# Designing a minibinder for malonate decarboxylase acyl carrier protein

The target is the acyl carrier protein of malonate decarboxylase from an unclassified Polynucleobacter. The site is a partly hydrophobic helical surface and its adjoining loops.

Target sequence: MESLSYEFGPWNILRVRKNITPIIVGVVGSGNLEILLEDADLNGKSRFIVETSVSGFANTWQAVLRDFSDQQQFSNTLITINDGGATPAVVQLRLMQAAQQWRAQYED

Starting binder, 76 residues: MNEFEKLLKKGYSPEELLRLFIKKLTEYEKERLGEEAFSDDEDPDELDLSGFSEESLKEAAEKMFKQLIKFIEEEQ

Here is the predicted structure of the unmutated complex.
Amino acid sequence: MESLSYEFGPWNILRVRKNITPIIVGVVGSGNLEILLEDADLNGKSRFIVETSVSGFANTWQAVLRDFSDQQQFSNTLITINDGGATPAVVQLRLMQAAQQWRAQYED
Amino acid sequence: MNEFEKLLKKGYSPEELLRLFIKKLTEYEKERLGEEAFSDDEDPDELDLSGFSEESLKEAAEKMFKQLIKFIEEEQ
């Protein structure tokens, strides 16, 4: 059981969402991972809180989350991850899935 | 035409490719990091892919393909 925290950014990208509800991706029994995305007042940064059943992978988590953050550049976003033993590929899949749903809420 | 686009031209859908690449990547990751670190209950064919558009499925599949190629090259 491990609790990890990471922050990336900040970014000066102003994006307005037409719907400000949280995004929840994943379920028990489908990739063993649940991700919650929320707006948060983080001075332009993104923050990740990881609750994982497996210890010792902090560097792997950092690498995966840094790659995701560099690609998506979500400002003022809190991402909470509950992991029950997902592989890095599944973590990346769920993050991309959440990002697509988050971006779909943008006003264009 | 890159190697990923050649697979699409052969008639594989982006979703089929994504599930295949996740399966292969997971096999490599378990070998590298230890099977005991990860759940046994993963089934790539049962993964929920809701929320992806066709374009985002292709993007995800191509990203996973590139990672898979890196694993293969590092093993050589």

On the target, a loop running from Gly85 to Thr87 leads into a helix bearing nonpolar Ala89, Leu93 and Met96, with polar Arg94 and Gln97 alongside. All structures and outcomes here are computed, and none is confirmed by experiment. Each step makes substitutions in the best design so far and is judged against it.

## Step 1: T26S

Problem: Binder Thr26, in helix 2, rests against target Thr87 and hydrogen-bonds to it. What does removing its methyl group do?

Solution: Predicted binding is about the same, and the substitution is not kept. Serine makes the same contacts, so the methyl appears dispensable.

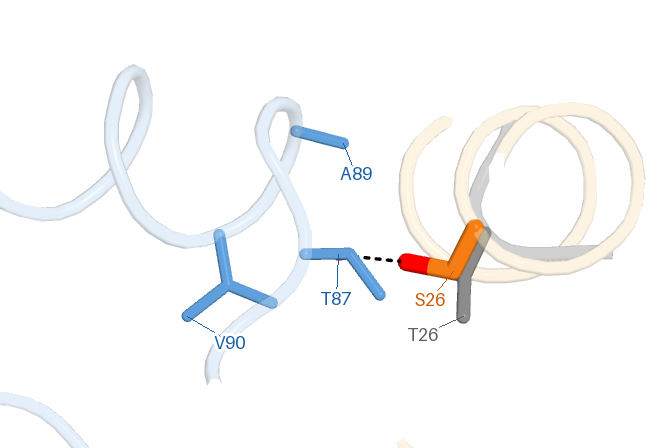
T26S near target Thr87, with the old side chain gray, the new one orange and target residues blue. In every panel, a dashed line is a polar contact in that particular model; the description keeps to bonds found in a majority of the models.

## Step 2: F52L and K63Y

Problem: Binder loop residue Phe52 covers target Leu93, Met96 and Gln97. Binder Lys63, in helix 3, forms a salt bridge with target Asp67, hydrogen-bonds to Gln71 and touches Met96. How do leucine and tyrosine compare?

Solution: Predicted binding is weaker, so both are dropped. Leucine reaches only target Gln97, while tyrosine replaces the salt bridge with a hydrogen bond. Either the lost hydrophobic cover or the lost charge pairing could be responsible.

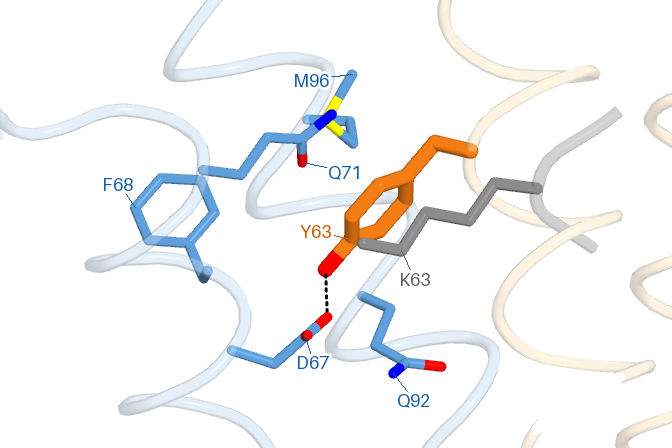
K63Y with target Asp67, Gln71 and Met96.

## Step 3: D41S and L47M

Problem: In the binder's loop, Asp41 grazes target Asn32, and Leu47 skims target Gly31, Leu93 and Arg94. What do serine and methionine change?

Solution: The pair is predicted to strengthen binding and is carried forward. Methionine settles against target Leu93, serine lies loosely near target Gly85 to Thr87, and binder Glu42 gains a backbone hydrogen bond with target Gly31. A flexible hydrophobic chain and a small uncharged residue may seat the loop better, though their effects cannot be separated.

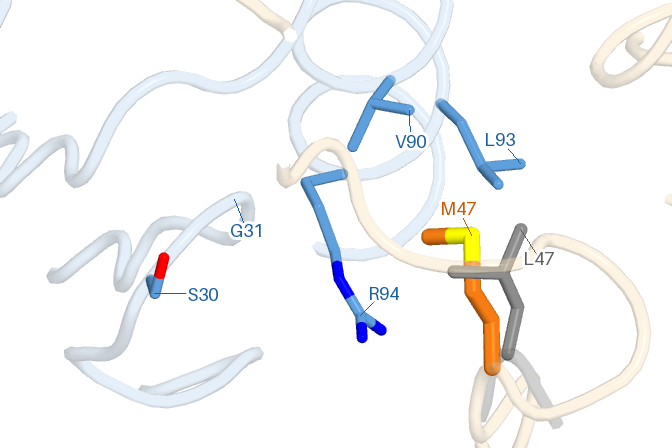
L47M with target Val90, Leu93 and Arg94.

## Step 4: I22T

Problem: Binder Ile22, in helix 2, lies against target Ala89 and Leu93. How does a smaller, more polar residue fare?

Solution: Predicted binding is stronger, and threonine stays. It keeps those contacts and adds target Val90, while binder Ser41 now meets target Ala86 and hydrogen-bonds to the Thr87 backbone. The smaller branched side chain may let the binder's loop approach more closely.

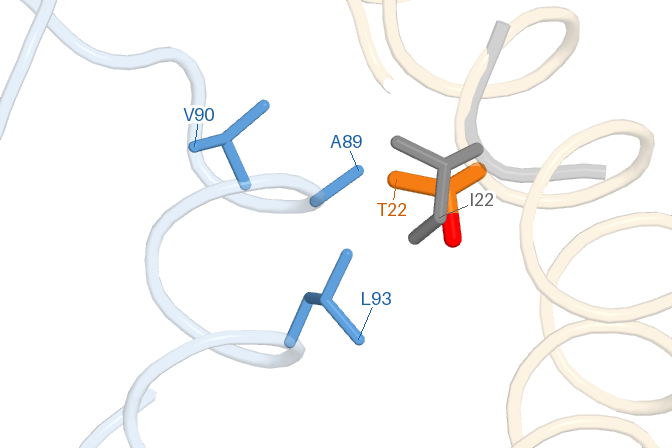
I22T with target Ala89, Val90 and Leu93.

## Step 5: G51D

Problem: Binder loop residue Gly51 only brushes target Gln100 and Gln101. What does an acidic side chain do here?

Solution: Predicted binding is essentially unchanged, so glycine remains. Aspartate hydrogen-bonds to target Gln97 and Gln101, but the backbones of binder Asp48 and Ser50 lose bonds to target Arg94 and Gln97, respectively. The gains and losses seem to cancel.

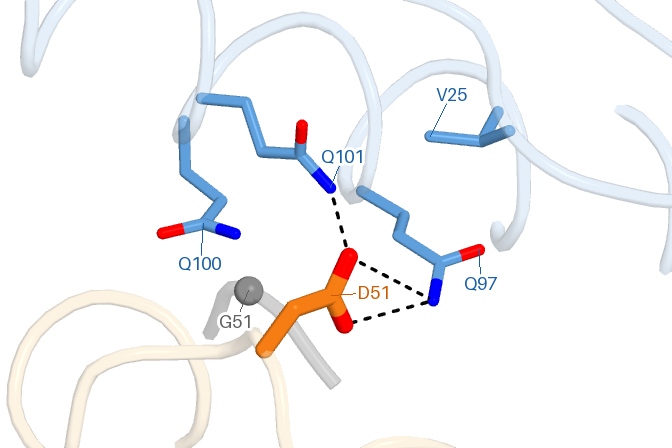
G51D with target Gln97, Gln100 and Gln101.

## Step 6: E42Q, M47T, S50N and A60I

Problem: In the binder's loop, Glu42 forms a salt bridge with target Arg94, Met47 covers target Val90, Leu93 and Arg94, and the Ser50 backbone bonds to target Gln97 and Gln101. Binder Ala60, in helix 3, touches target Met96. What follows when all four change?

Solution: Predicted binding is much weaker, and none is kept. The salt bridge becomes a hydrogen bond, threonine touches only target Leu93, and asparagine makes no lasting contact. Isoleucine still meets target Met96. A loosened loop or crowding at binder position 60 could explain the result.

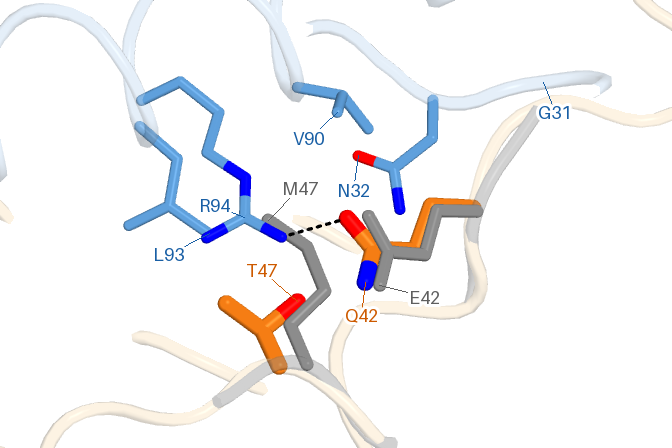
E42Q and M47T with target Gly31, Val90, Leu93 and Arg94.

## Step 7: D48H and A60I

Problem: The backbone of binder loop residue Asp48 bonds to target Arg94 and Gln97, and binder Ala60 sits against target Met96. What is the effect of enlarging both?

Solution: The pair is expected to hurt greatly and is discarded. Histidine keeps only the bond to target Arg94, and isoleucine stays on Met96. A60I also appears in step 6, suggesting that its branched bulk fits poorly, although it is not tested alone.

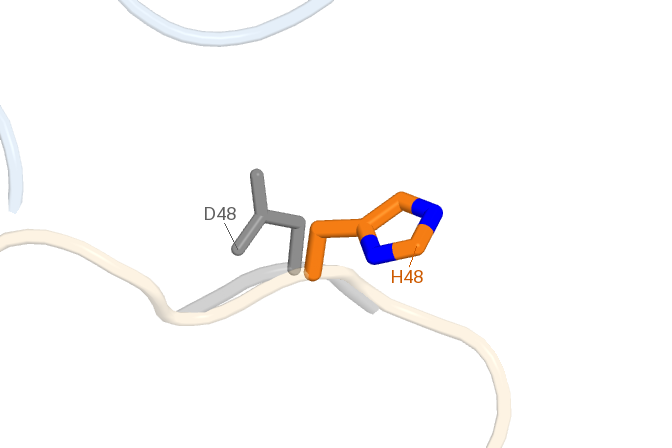
D48H, with no target residue close enough to be drawn.

## Step 8: T22I, T26N, G51D and M64N

Problem: Binder Thr22 touches target Ala89, Val90 and Leu93, binder Thr26 bonds to target Thr87, and binder Gly51 makes little contact. Binder Met64, in helix 3, spans target Gln92, Leu93 and Met96. How does this combination fare?

Solution: It is predicted to weaken binding and is set aside. Isoleucine touches only target Leu93, and binder Asn64 merely grazes target Ala89. Binder Asn26 keeps its bond, and Asp51 bonds as in step 5. Undoing step 4 and losing methionine's hydrophobic packing are the likely costs.

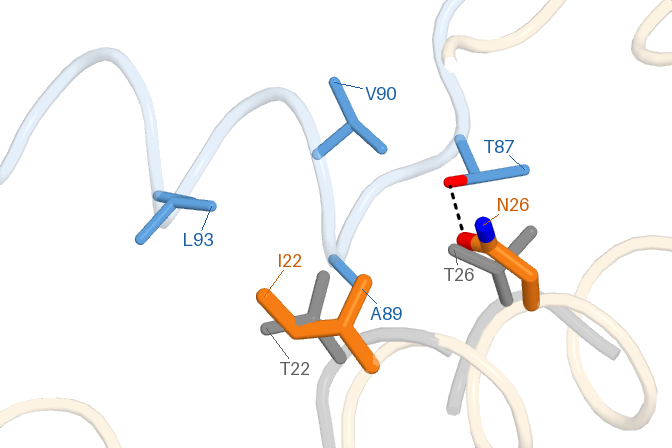
T22I and T26N with target Thr87, Ala89, Val90 and Leu93.

## Step 9: T26S, L33M, D40N and S56G

Problem: In binder helix 2, Thr26 bonds to target Thr87, and Leu33 leans on target Phe57 and Pro88. Binder loop residue Asp40 hydrogen-bonds to target Ser30, and binder Ser56, in helix 3, touches target Gln100. What do these substitutions do together?

Solution: Predicted binding is stronger, and all four are carried forward. Serine and methionine keep the old partners, while asparagine and glycine hardly reach the target. Binder Phe38 gains contact with target Val54, and binder Phe52 with target Gln100. Better seating of these rings may explain the gain, but no single substitution can be credited.

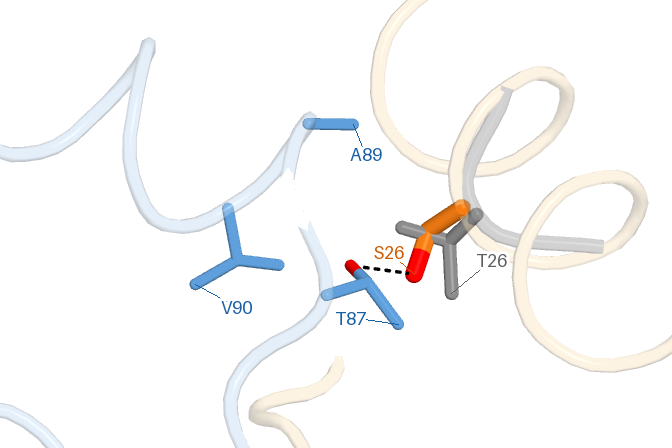
T26S with target Thr87, Ala89 and Val90.

## Step 10: N40G

Problem: Binder Asn40 makes only glancing contact with target Asn32. Does its side chain matter?

Solution: Predicted binding holds about level, and asparagine stays. Glycine adds a backbone hydrogen bond to target Asn32, perhaps offset by greater loop flexibility.

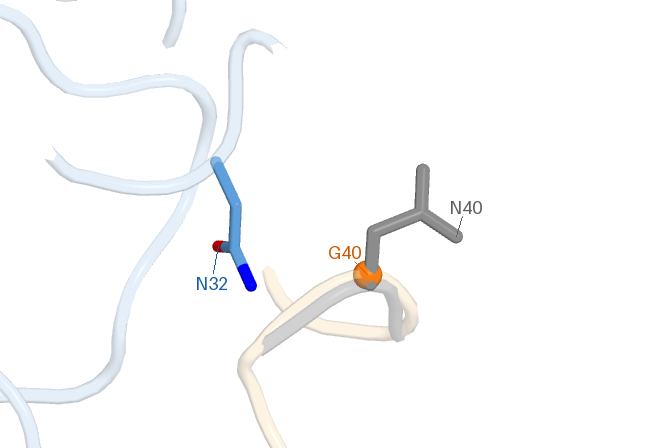
N40G with target Asn32.

## Step 11: F38Y and N40F

Problem: Binder loop residue Phe38 nestles among target Val54, Phe57, Gly85, Ala86 and Thr87, while binder Asn40 grazes target Asn32. What do an added hydroxyl and another ring do?

Solution: They are expected to hurt and are not kept. Tyrosine leaves target Val54, Phe57 and Gly85 and picks up Pro88. Binder Phe40 bonds to target Asn32 through its backbone. The hydroxyl may draw the ring away from a nonpolar patch.

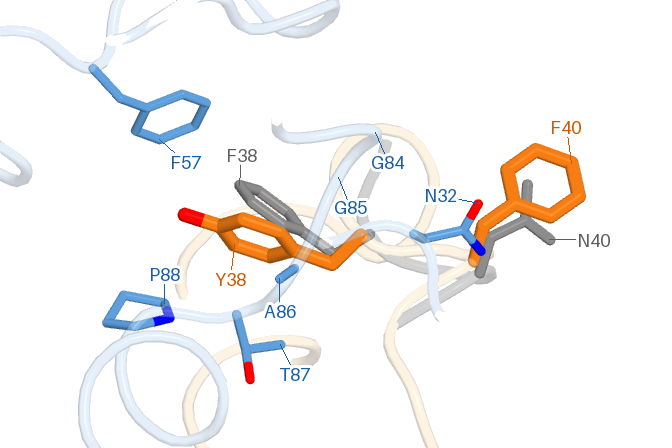
F38Y and N40F with target Asn32, Phe57, Ala86, Thr87 and Pro88.

## Step 12: N40M and G56L

Problem: Binder Asn40 and Gly56 only skim target Asn32 and Gln100, respectively. How do larger hydrophobic residues fare?

Solution: Predicted binding is weaker, and both are dropped. Leucine rests on target Gln100, while methionine scarcely reaches Ser30 and Gly31. Binder Met47 loses target Val90, and backbone bonds from the loop to target Arg94 and Gln97 are lost, suggesting that the added bulk displaces it.

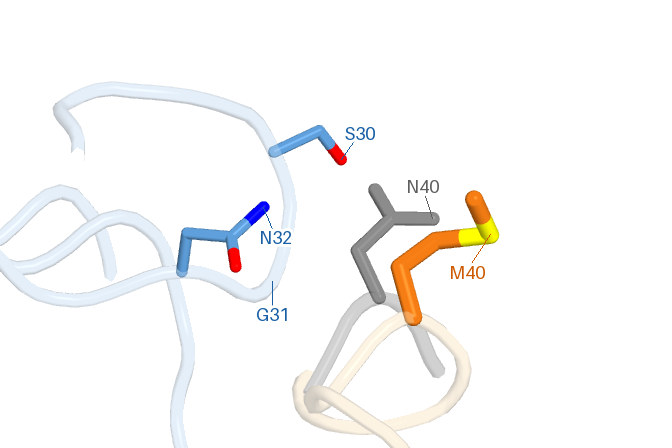
N40M with target Ser30, Gly31 and Asn32.

## Step 13: T22I, E42F, K63F and Q67K

Problem: Binder Thr22 touches target Ala89 and Leu93. Binder Glu42 and Lys63 form salt bridges with target Arg94 and Asp67, respectively, and binder Gln67, in helix 3, hydrogen-bonds to target Gln92. What happens when all are replaced?

Solution: The set is predicted to weaken binding greatly and is rejected. Binder Phe42 meets target Gly31, Asn32 and Val90, and binder Phe63 meets target Gln92 and Met96. Isoleucine and lysine retain the old partners. The new packing probably cannot repay the lost salt bridges, and undoing step 4 may add to the cost.

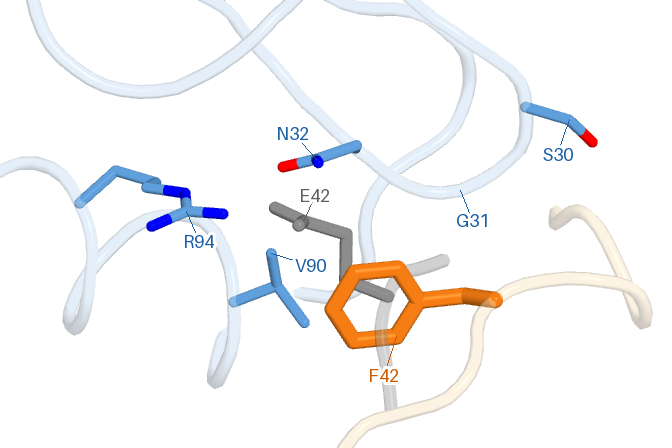
E42F with target Gly31, Asn32, Val90 and Arg94.

## Step 14: L18I, A37G, F38L and K63R

Problem: Binder Leu18, in helix 2, touches target Leu93. In the binder's loop, Ala37 grazes target Val54 and Gly85, part of the patch under binder Phe38. Binder Lys63 engages target Asp67 and Gln71. How do chemically similar replacements compare?

Solution: Predicted binding is far weaker, so none is kept. Binder Leu38 holds target Phe57 and Gly85 but loses Val54, Ala86 and Thr87. The other replacements preserve their contacts, making the missing ring the likeliest cause, though glycine could also loosen the loop.

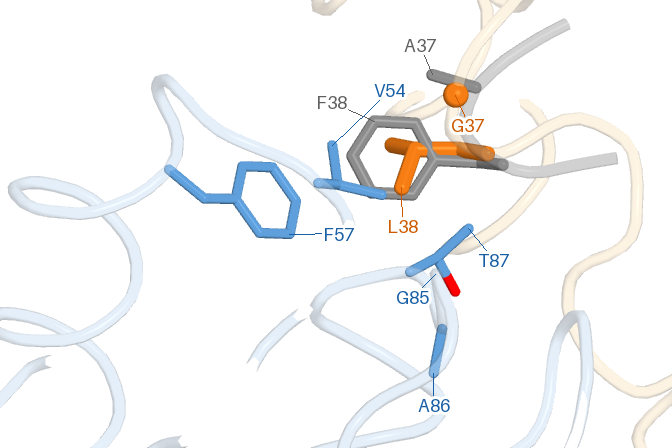
F38L and A37G with target Val54, Phe57, Gly85, Ala86 and Thr87.

## Step 15: D48A

Problem: Binder Asp48 makes backbone hydrogen bonds to target Arg94 and Gln97. What does trimming it to alanine do?

Solution: Predicted binding barely moves, and aspartate remains. Alanine makes the same backbone bonds, so the carboxylate seems to contribute little.

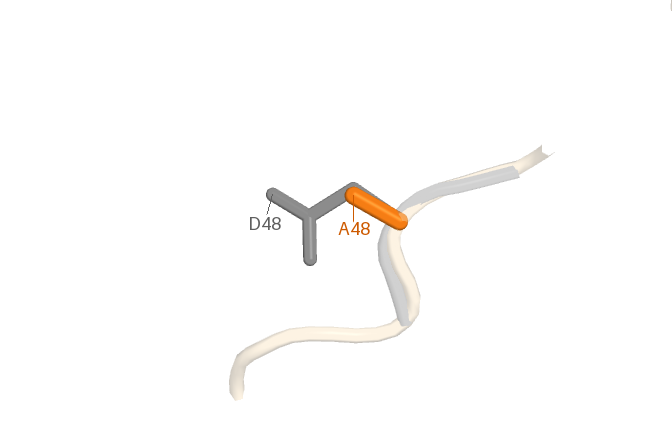
D48A, with no target residue near enough to appear.

## Step 16: S26R and F38P

Problem: Binder Ser26 hydrogen-bonds to target Thr87, and binder Phe38 covers target Val54, Phe57 and Gly85 to Thr87. What do arginine and proline do?

Solution: They are expected to hurt severely and are discarded. Arginine loses the hydrogen bond and only brushes the target, while proline keeps the ring's partners except target Ala86. Arginine may be too long for this spot, and proline may constrain the loop while burying less surface.

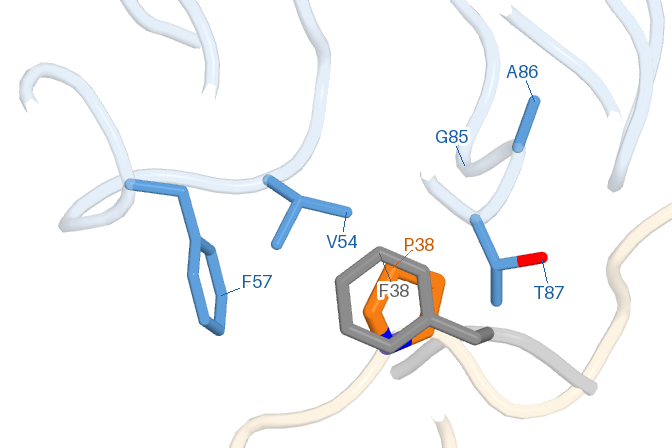
F38P with target Val54, Phe57, Gly85, Ala86 and Thr87.

## Step 17: S41Y and A60F

Problem: Binder Ser41 touches target Ala86 and bonds to the Thr87 backbone, while binder Ala60 meets target Met96. How do aromatic residues fare here?

Solution: Predicted binding is much weaker, and neither is kept. Tyrosine lies against target Thr87 without the hydrogen bond. Phenylalanine reaches target Gln92, Leu93 and Met96, but binder Thr22 and Met64 lose target Leu93. The rings probably push their neighbors out of place.

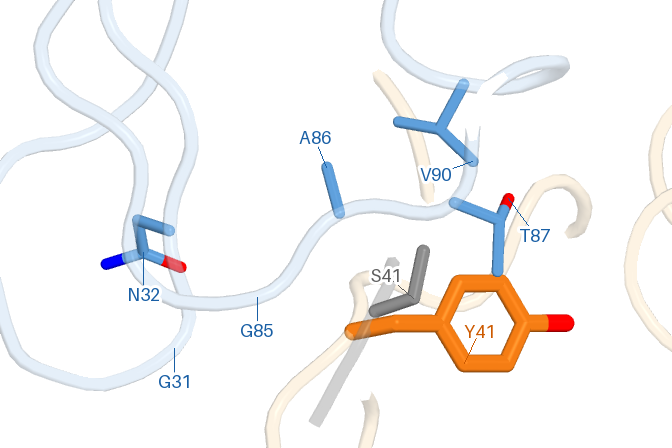
S41Y with target Gly85, Ala86, Thr87 and Val90.

## The resulting design: I22T, T26S, L33M, D40N, D41S, L47M and S56G

The best design overall combines steps 3, 4 and 9, and its predicted binding is much stronger than that of the starting design. Its interface is modelled with confidence.

Final sequence: MNEFEKLLKKGYSPEELLRLFTKKLSEYEKERMGEEAFSNSEDPDEMDLSGFSEEGLKEAAEKMFKQLIKFIEEEQ

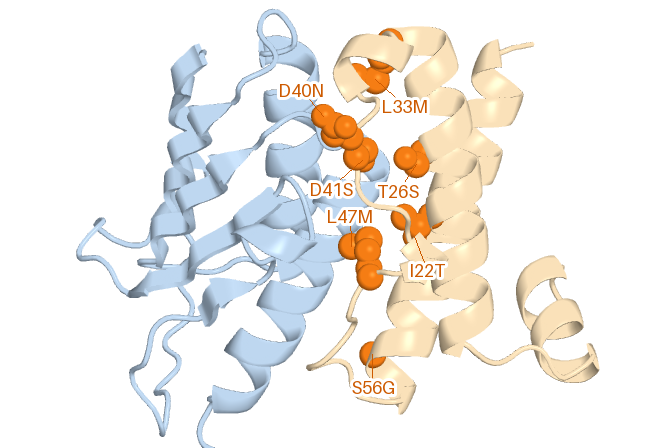
The final complex, with the target pale blue, the binder pale orange and side chains that differ from the start as orange spheres.

## What this target wants from a binder

The predictions favor hydrophobic cover over target Leu93, supplied by binder Leu18, Met47, Leu49, Phe52 and Met64. They also favor phenylalanine at binder position 38, against target Val54, Phe57 and Gly85 to Thr87. Designs with tyrosine, leucine or proline there fare worse, though each carries other substitutions.

Small residues appear to suit the close approaches: threonine at binder position 22, serine or threonine at 26, serine at 41 and alanine at 60. Around this core, the favored design pairs binder Glu42 with target Arg94 and binder Lys63 with target Asp67, while the backbone at binder positions 48 and 50 bonds to target Arg94, Gln97 and Gln101.

The predictions argue against adding bulk at binder positions 22, 26, 41 and 60, shrinking the large hydrophobic residues, or trading salt bridges for rings, although most of that evidence comes from combined substitutions. Extra hydrogen bonds at binder positions 40 and 51 bring no predicted gain on their own.